# Minibinder designs against a Rhizobium DUF4174 protein

The target is a DUF4174 domain-containing protein from Rhizobium.

Target sequence: MYFASKWIMATMTVLGTATMAHSTADQLSQFRWNHRILVIFSDRSDDANYVQQMGALKGTQESVAERDMLIISVVADLAAIIDKPQLKLDAYSLRKRFGAEGRGFRAVLIGKDGGAKLSSNRPITPAELFSTIDAMPMRQSEMR

Starting binder sequence: MSDKNLTPREKLMKMIRRIHAALIEKYNLPKVSTDAEMLENMKELLKDPQVRELAKMVAKPIQF

Predicted complex (target, then binder):
């Protein structure tokens, strides 16, 4: 049926484009060795832990930039880099990769080596975040 | 410290230190205290092809 073929072609075009654009492994690998990443997972933007985490990061932009950090927000089905909202990420793939498929708040610090350095169900304070980073060999080399 | 004021030798040593720090971080290796110890370690570490690939990734053109 020509009508069914038209439907299938439209569907395959959308899926093909979405698949190519939403590979989170490829998108995060572009940051490896050059950025540390704080990924913040929440069900809702008004979640108390999410609000507290984002509030704690307010005014730390220089300290974040000094440590080559990117902050990724994953709220419901939407993932984005805070300072680069036009660069879309796949929330589902990020949740699967970091074991955040369930509900609730999580914050994960990823080193330049791609490994998880901190994982918490509660907001990570800037003091803990920065002291953890400052103990890393690459960070110490950067400060030399 | 800006790389603009570094000699070619200083730029090379800075890159070697960065690669070595990445290896320590990735593989949980013991730290060393001198550049001479670091260079000795790098000689041995670079015998492993996986280490050579990591070094190329860390050295890729994002800094100068």
């Amino acid at each position: 049926m020509y009508f069914a073929s038209k439907w299938i072609m439209a569907t395959m075009t959308v899926l093909g484009t979405a698949t190519m654009a939403h590979s989170t492994a490829d998108q995060l690998s572009q940051f490896r060795w050059n950025h540390r990443i704080l990924v913040i997972f929440s069900d809702r933007s008004d979640d108390a832990n999410y609000v507290q985490q984002m509030g704690a990061l307010k005014g730390t932009q220089e300290s974040v930039a000094e440590r080559d950090m990117l902050i990724i927000s994953v709220v419901a089905d939407l993932a984005a880099i805070i300072d680069k909202p036009q660069l879309k990420l796949d929330a589902y793939s990020l949740r699967k990769r970091f074991g955040a498929e369930g509900r609730g708040f999580r914050a994960v610090l990823i080193g330049k080596d791609g490994g998880a350095k901190l994982s918490s169900n509660r907001p990570i304070t800037p003091a803990e975040l920065f002291s953890t980073i400052d103990a890393m060999p690459m960070r110490q080399s950067e400060m030399r | 410290m800006s790389d603009k004021n570094l000699t070619p030798r200083e730029k090379l040593m800075k890159m070697i230190r960065r690669i070595h720090a990445a290896l320590i971080e990735k593989y949980n290796l013991p730290k060393v205290s001198t550049d001479a110890e670091m260079l000795e370690n790098m000689k041995e570490l670079l015998k492993d092809p996986q280490v050579r690939e990591l070094a190329k990734m860390v050295a890729k053109p994002i800094q100068f």

All structures and outcomes here are computational predictions, untested by experiment.

## 1. R17Y and I62S

The starting binder is the first parent, the design to beat. With R17Y in helix 1 and I62S in helix 3, the modelled interface deteriorates sharply. In the parent, R17 lies near the target's similarly charged R144, and I62 rests against target N34. The new design has no reliable placement, so its contacts are unknown and the parent stays.

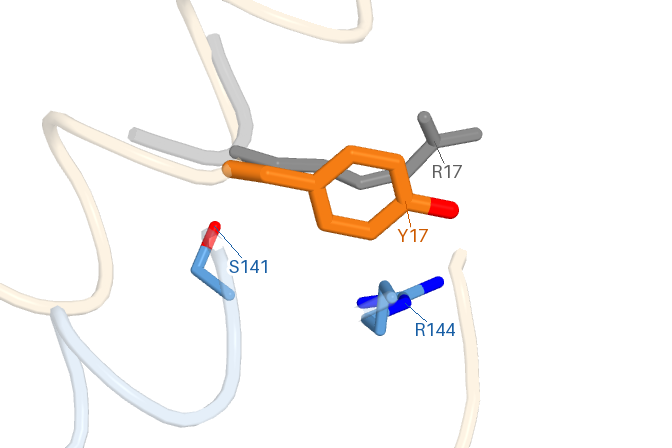
R17Y near target S141 and R144, with the old side chain gray, the new one orange and target residues blue. In every panel, a dashed line is a polar contact in that particular model; some don't hold up in repeat predictions, and the text doesn't count them.

## 2. R18A and V58Y

Pairing R18A in helix 1 with V58Y in helix 3 makes the modelled interface deteriorate severely. The parent's R18 hydrogen-bonds to the backbone of target W33 and touches target M138, while V58 lies against W33. Alanine may be too short or tyrosine too bulky, but no dependable pose emerges to tell.

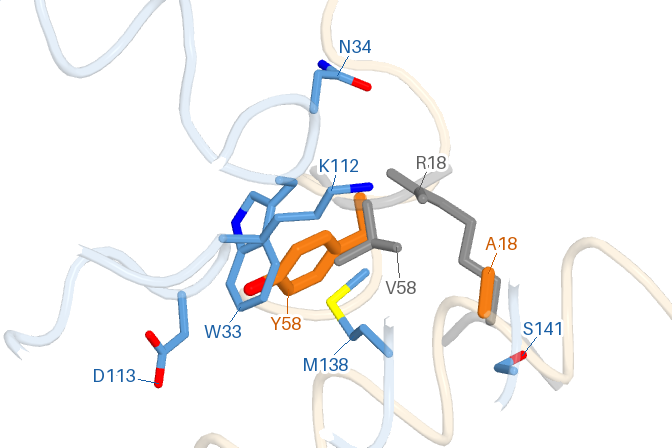
R18A and V58Y with target W33, N34, K112 and M138.

## 3. A22V, I24G and V58W

This design combines A22V and I24G in helix 1 with V58W, and its modelled interface deteriorates greatly. All three original residues make nonpolar contacts with the target: A22 with W33 and M138, I24 with P137, and V58 with W33. Crowding by the larger side chains, or a helix loosened by glycine, could explain why the binder's position becomes uncertain.

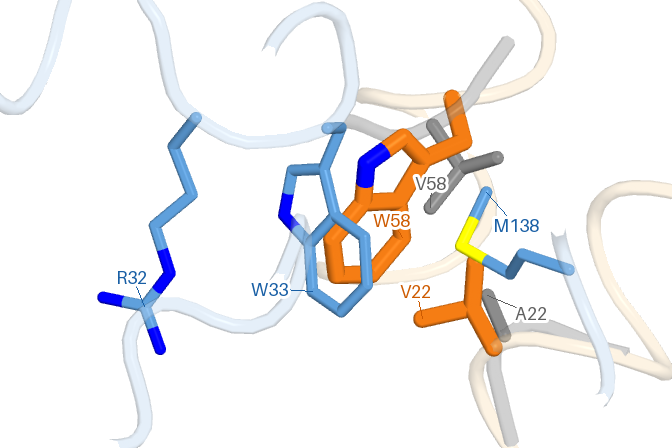
V58W and A22V beside target R32, W33 and M138.

## 4. A22E and V58Y

A22E with V58Y brings a large deterioration of the modelled interface, leaving no trustworthy pose. Glutamate would put a charge where alanine's methyl group meets target W33 and M138, which is probably costly. V58Y could also be responsible, as it could in design 2.

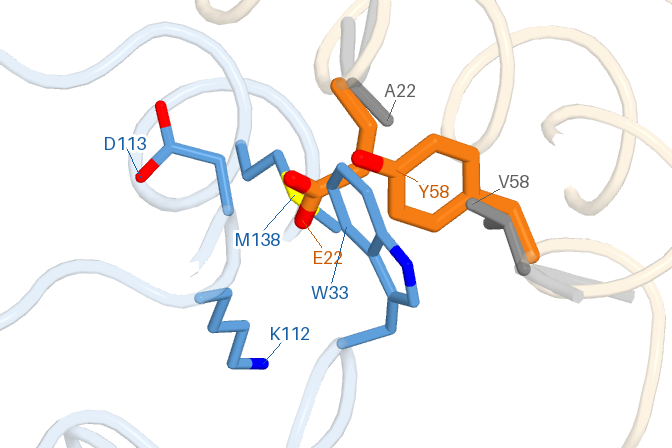
A22E and V58Y with target W33, K112, D113 and M138.

## 5. M57K

With the single replacement M57K in helix 3, the modelled interface deteriorates heavily. Methionine only grazes target W33, and the lysine design cannot be placed with confidence. So light a contact does not explain the loss.

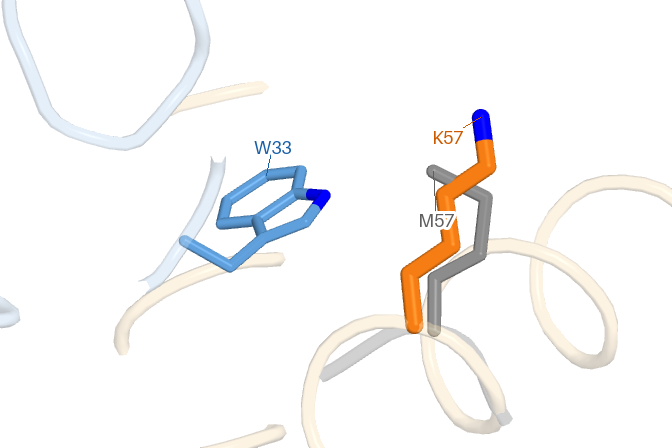
M57K beside target W33.

## 6. I24E

I24E leaves the modelled interface essentially unchanged, and the parent is retained. Glutamate rests on target P137 as isoleucine does, presumably through the nonpolar part of its side chain. The binder moves, and its L12 gains contact with target A4.

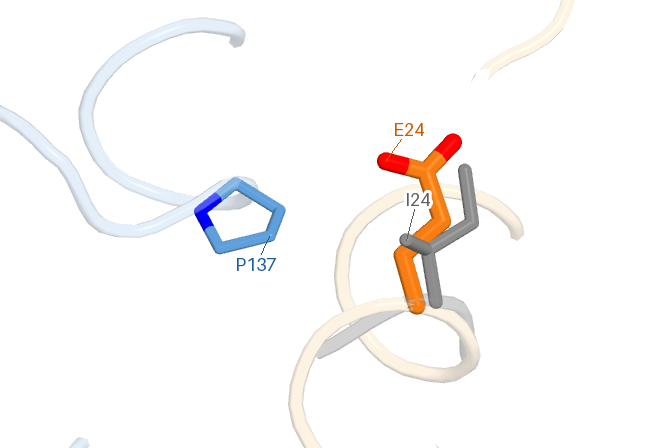
I24E beside target P137, with the parent laid onto the new pose.

## 7. A21M, I62Y and Q63T

When A21M in helix 1 joins I62Y and Q63T in helix 3, the modelled interface deteriorates drastically and the pose becomes unreliable. In the parent, A21 sits against target P137 and M138, I62 touches target N34, and Q63 has no consistent partner. Methionine may not fit alanine's space, though its effect is not isolated.

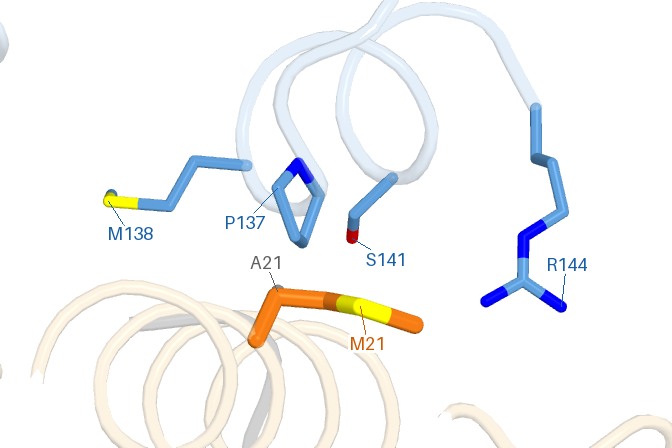
A21M among target P137, M138, S141 and R144.

## 8. A21D and K31E

A21D and the loop replacement K31E cause the modelled interface to deteriorate steeply. Aspartate would bring a charge against the target's nonpolar P137 and M138, while glutamate cannot donate the hydrogen bond that K31 gives target Q140. Either could account for the lack of a credible pose.

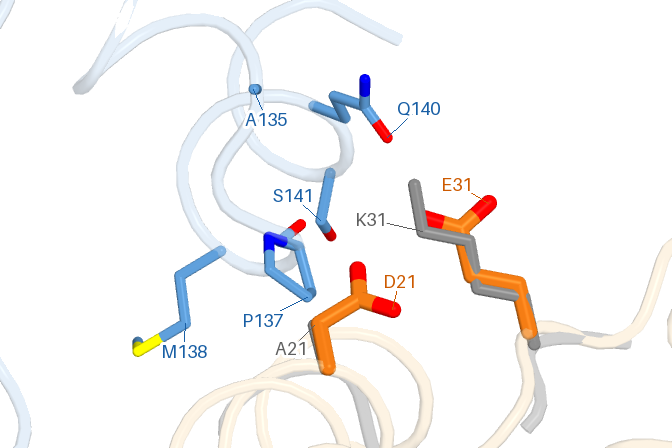
A21D and K31E with target P137, M138 and Q140.

## 9. R17Q and E25N

Helix 1 receives R17Q and E25N, and the modelled interface deteriorates badly. The parent's E25 lies along target M136, P137 and M138 and hydrogen-bonds to the M138 backbone. The shorter asparagine may not reach, but the new contacts are unresolved, and losing R17 near target R144 may matter too.

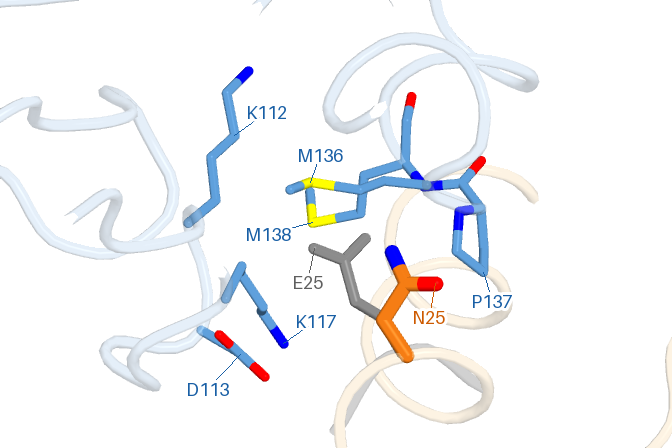
E25N near target D113, M136, P137 and M138.

## 10. E25R

With E25R alone, the modelled interface deteriorates sharply and no clear pose remains. Reversing the charge might seem helpful beside target D113. However, arginine's side chain cannot accept a hydrogen bond from the target's M138 backbone, which suggests that glutamate's bond and fit outweigh any repulsion.

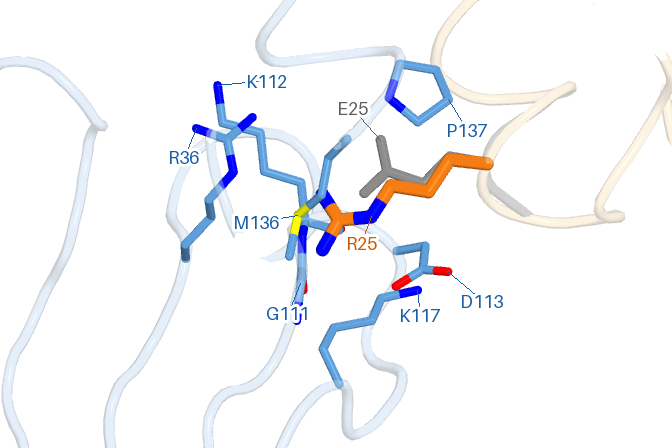
E25R near target K112, D113, K117 and M136.

## 11. R17Y

On its own, R17Y makes the modelled interface deteriorate greatly, so the loss in design 1 does not require I62S. The binder again lacks a dependable placement. The contacts offer no explanation, since removing a positive charge near target R144 should ease repulsion.

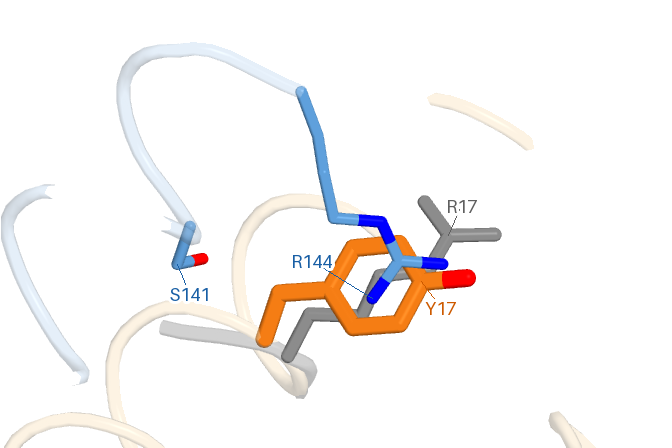
R17Y beside target S141 and R144.

## 12. L54D

With L54D in helix 3, the modelled interface improves, and this design becomes the parent. Leucine rests against target W33, whereas aspartate only brushes it in a shifted pose. The lighter contact does not itself explain the gain, which may come from the repositioning.

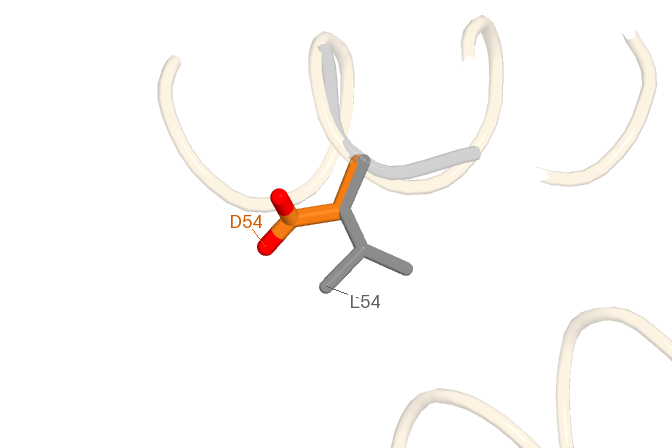
L54D, with no target residue near enough to be drawn.

## 13. A21L and K56Y

Adding A21L and the helix 3 replacement K56Y to the new parent makes the modelled interface deteriorate severely, and neither is kept. The parent's K56 only skims target V14 and T17, while A21 fits against target P137 and M138. Crowding at position 21 would agree with design 7, but the pose is uncertain and K56Y may contribute.

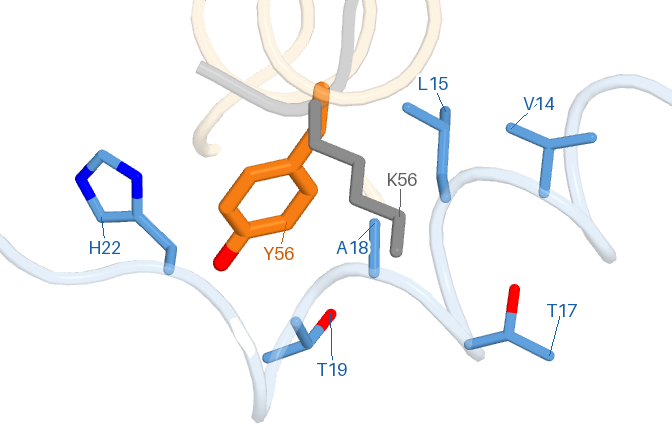
K56Y near target V14, T17 and H22.

## 14. R18Y and M57K

R18Y and M57K together improve the modelled interface, and both join L54D in the parent. Before the change, R18 hydrogen-bonds to target N34 and the W33 backbone but sits near the target's positive K112. Y18 instead hydrogen-bonds to target K112 and E142, keeps the contact with M138 and also leans on E142. Exchanging repulsion for a hydrogen bond plausibly helps, although R18Y is not tested alone.

K57 lies against target W33, where methionine only grazes W33 and H22. As the binder shifts, R17 leaves target R144 and I62 leaves target N34. Given design 5, the effect of M57K appears to depend on the surrounding sequence.

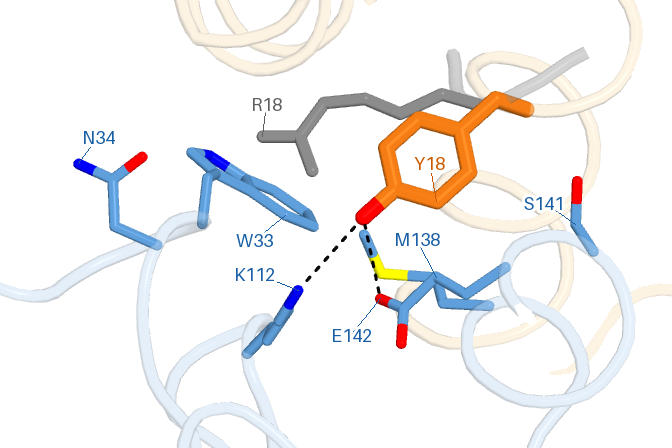
R18Y among target W33, K112, M138 and E142.

## 15. K31R, V51K and K57Q

This design carries K31R in the loop with V51K and K57Q in helix 3. The modelled interface improves, and all three are carried forward. The parent's K31 makes only glancing contact with target A135 and P137, whereas R31 rests on P137 and hydrogen-bonds to target Q140 and the A135 backbone.

Position 51 has no lasting target contact before or after, and Q57 meets target W33 as K57 does. Arginine, with its long reach and multiple hydrogen-bond donors, is therefore the likeliest contributor, though no design isolates it.

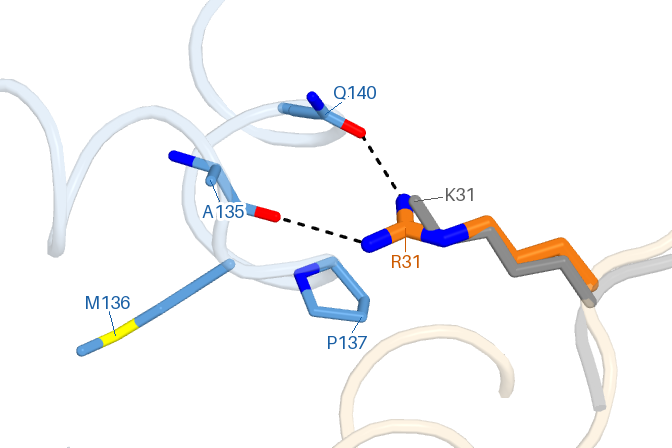
K31R beside target A135, M136, P137 and Q140.

## 16. A22W, E25F and P61G

With A22W, E25F and the helix 3 replacement P61G, the modelled interface deteriorates drastically, so the parent stands. No reliable pose remains. Tryptophan probably overfills the space beside target W33 and M138, and phenylalanine cannot reproduce E25's hydrogen bond to the M138 backbone. P61 has no consistent target contact to lose.

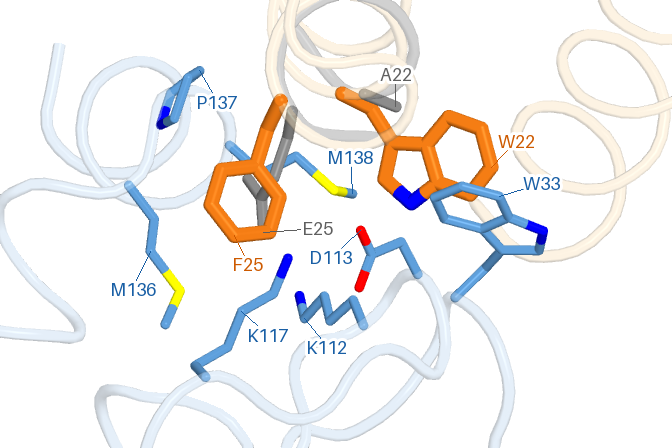
E25F and A22W with target W33, D113, P137 and M138.

## What the predictions favor

The best design is design 15, whose modelled interface improves greatly on the starting binder's. Relative to the start, it carries R18Y, K31R, V51K, L54D and M57Q.

Final binder sequence: MSDKNLTPREKLMKMIRYIHAALIEKYNLPRVSTDAEMLENMKELLKDPQKREDAKQVAKPIQF

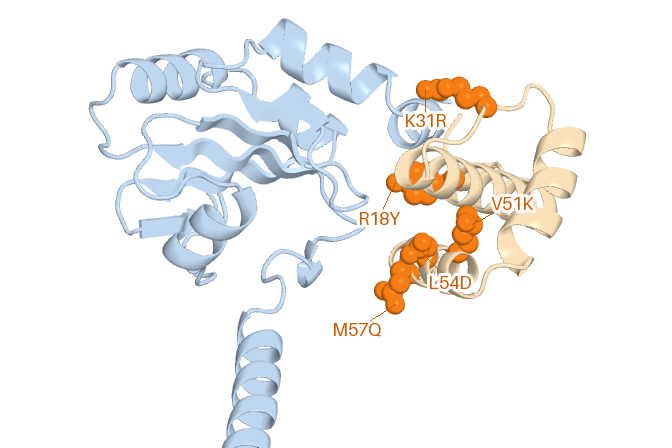
The final complex, with the target pale blue, the binder pale orange and side chains that differ from the start as orange spheres.

The predictions favor a binder whose helix 1 covers the target's M136, P137 and M138 and reaches W33. That means small alanines at binder positions 21 and 22, and a glutamate at 25 to hydrogen-bond to the M138 backbone despite nearby target D113. Position 24 accepts either isoleucine or glutamate against P137.

Around this core, the favored side chains combine packing with hydrogen bonds: tyrosine at 18 toward target K112 and E142, and arginine at 31 toward target A135 and Q140. Binder K26, D54, Q57 and V58 gather against target W33, so its neighbors need not all be hydrophobic.

The clearest replacements to avoid are E25R and R17Y, each damaging alone in the starting binder. M57K is also damaging there, but is tolerated alongside R18Y and L54D. The predictions further disfavor larger or charged residues at 21 and 22, aromatics at 58, and asparagine or phenylalanine at 25, although that evidence comes only from combined replacements.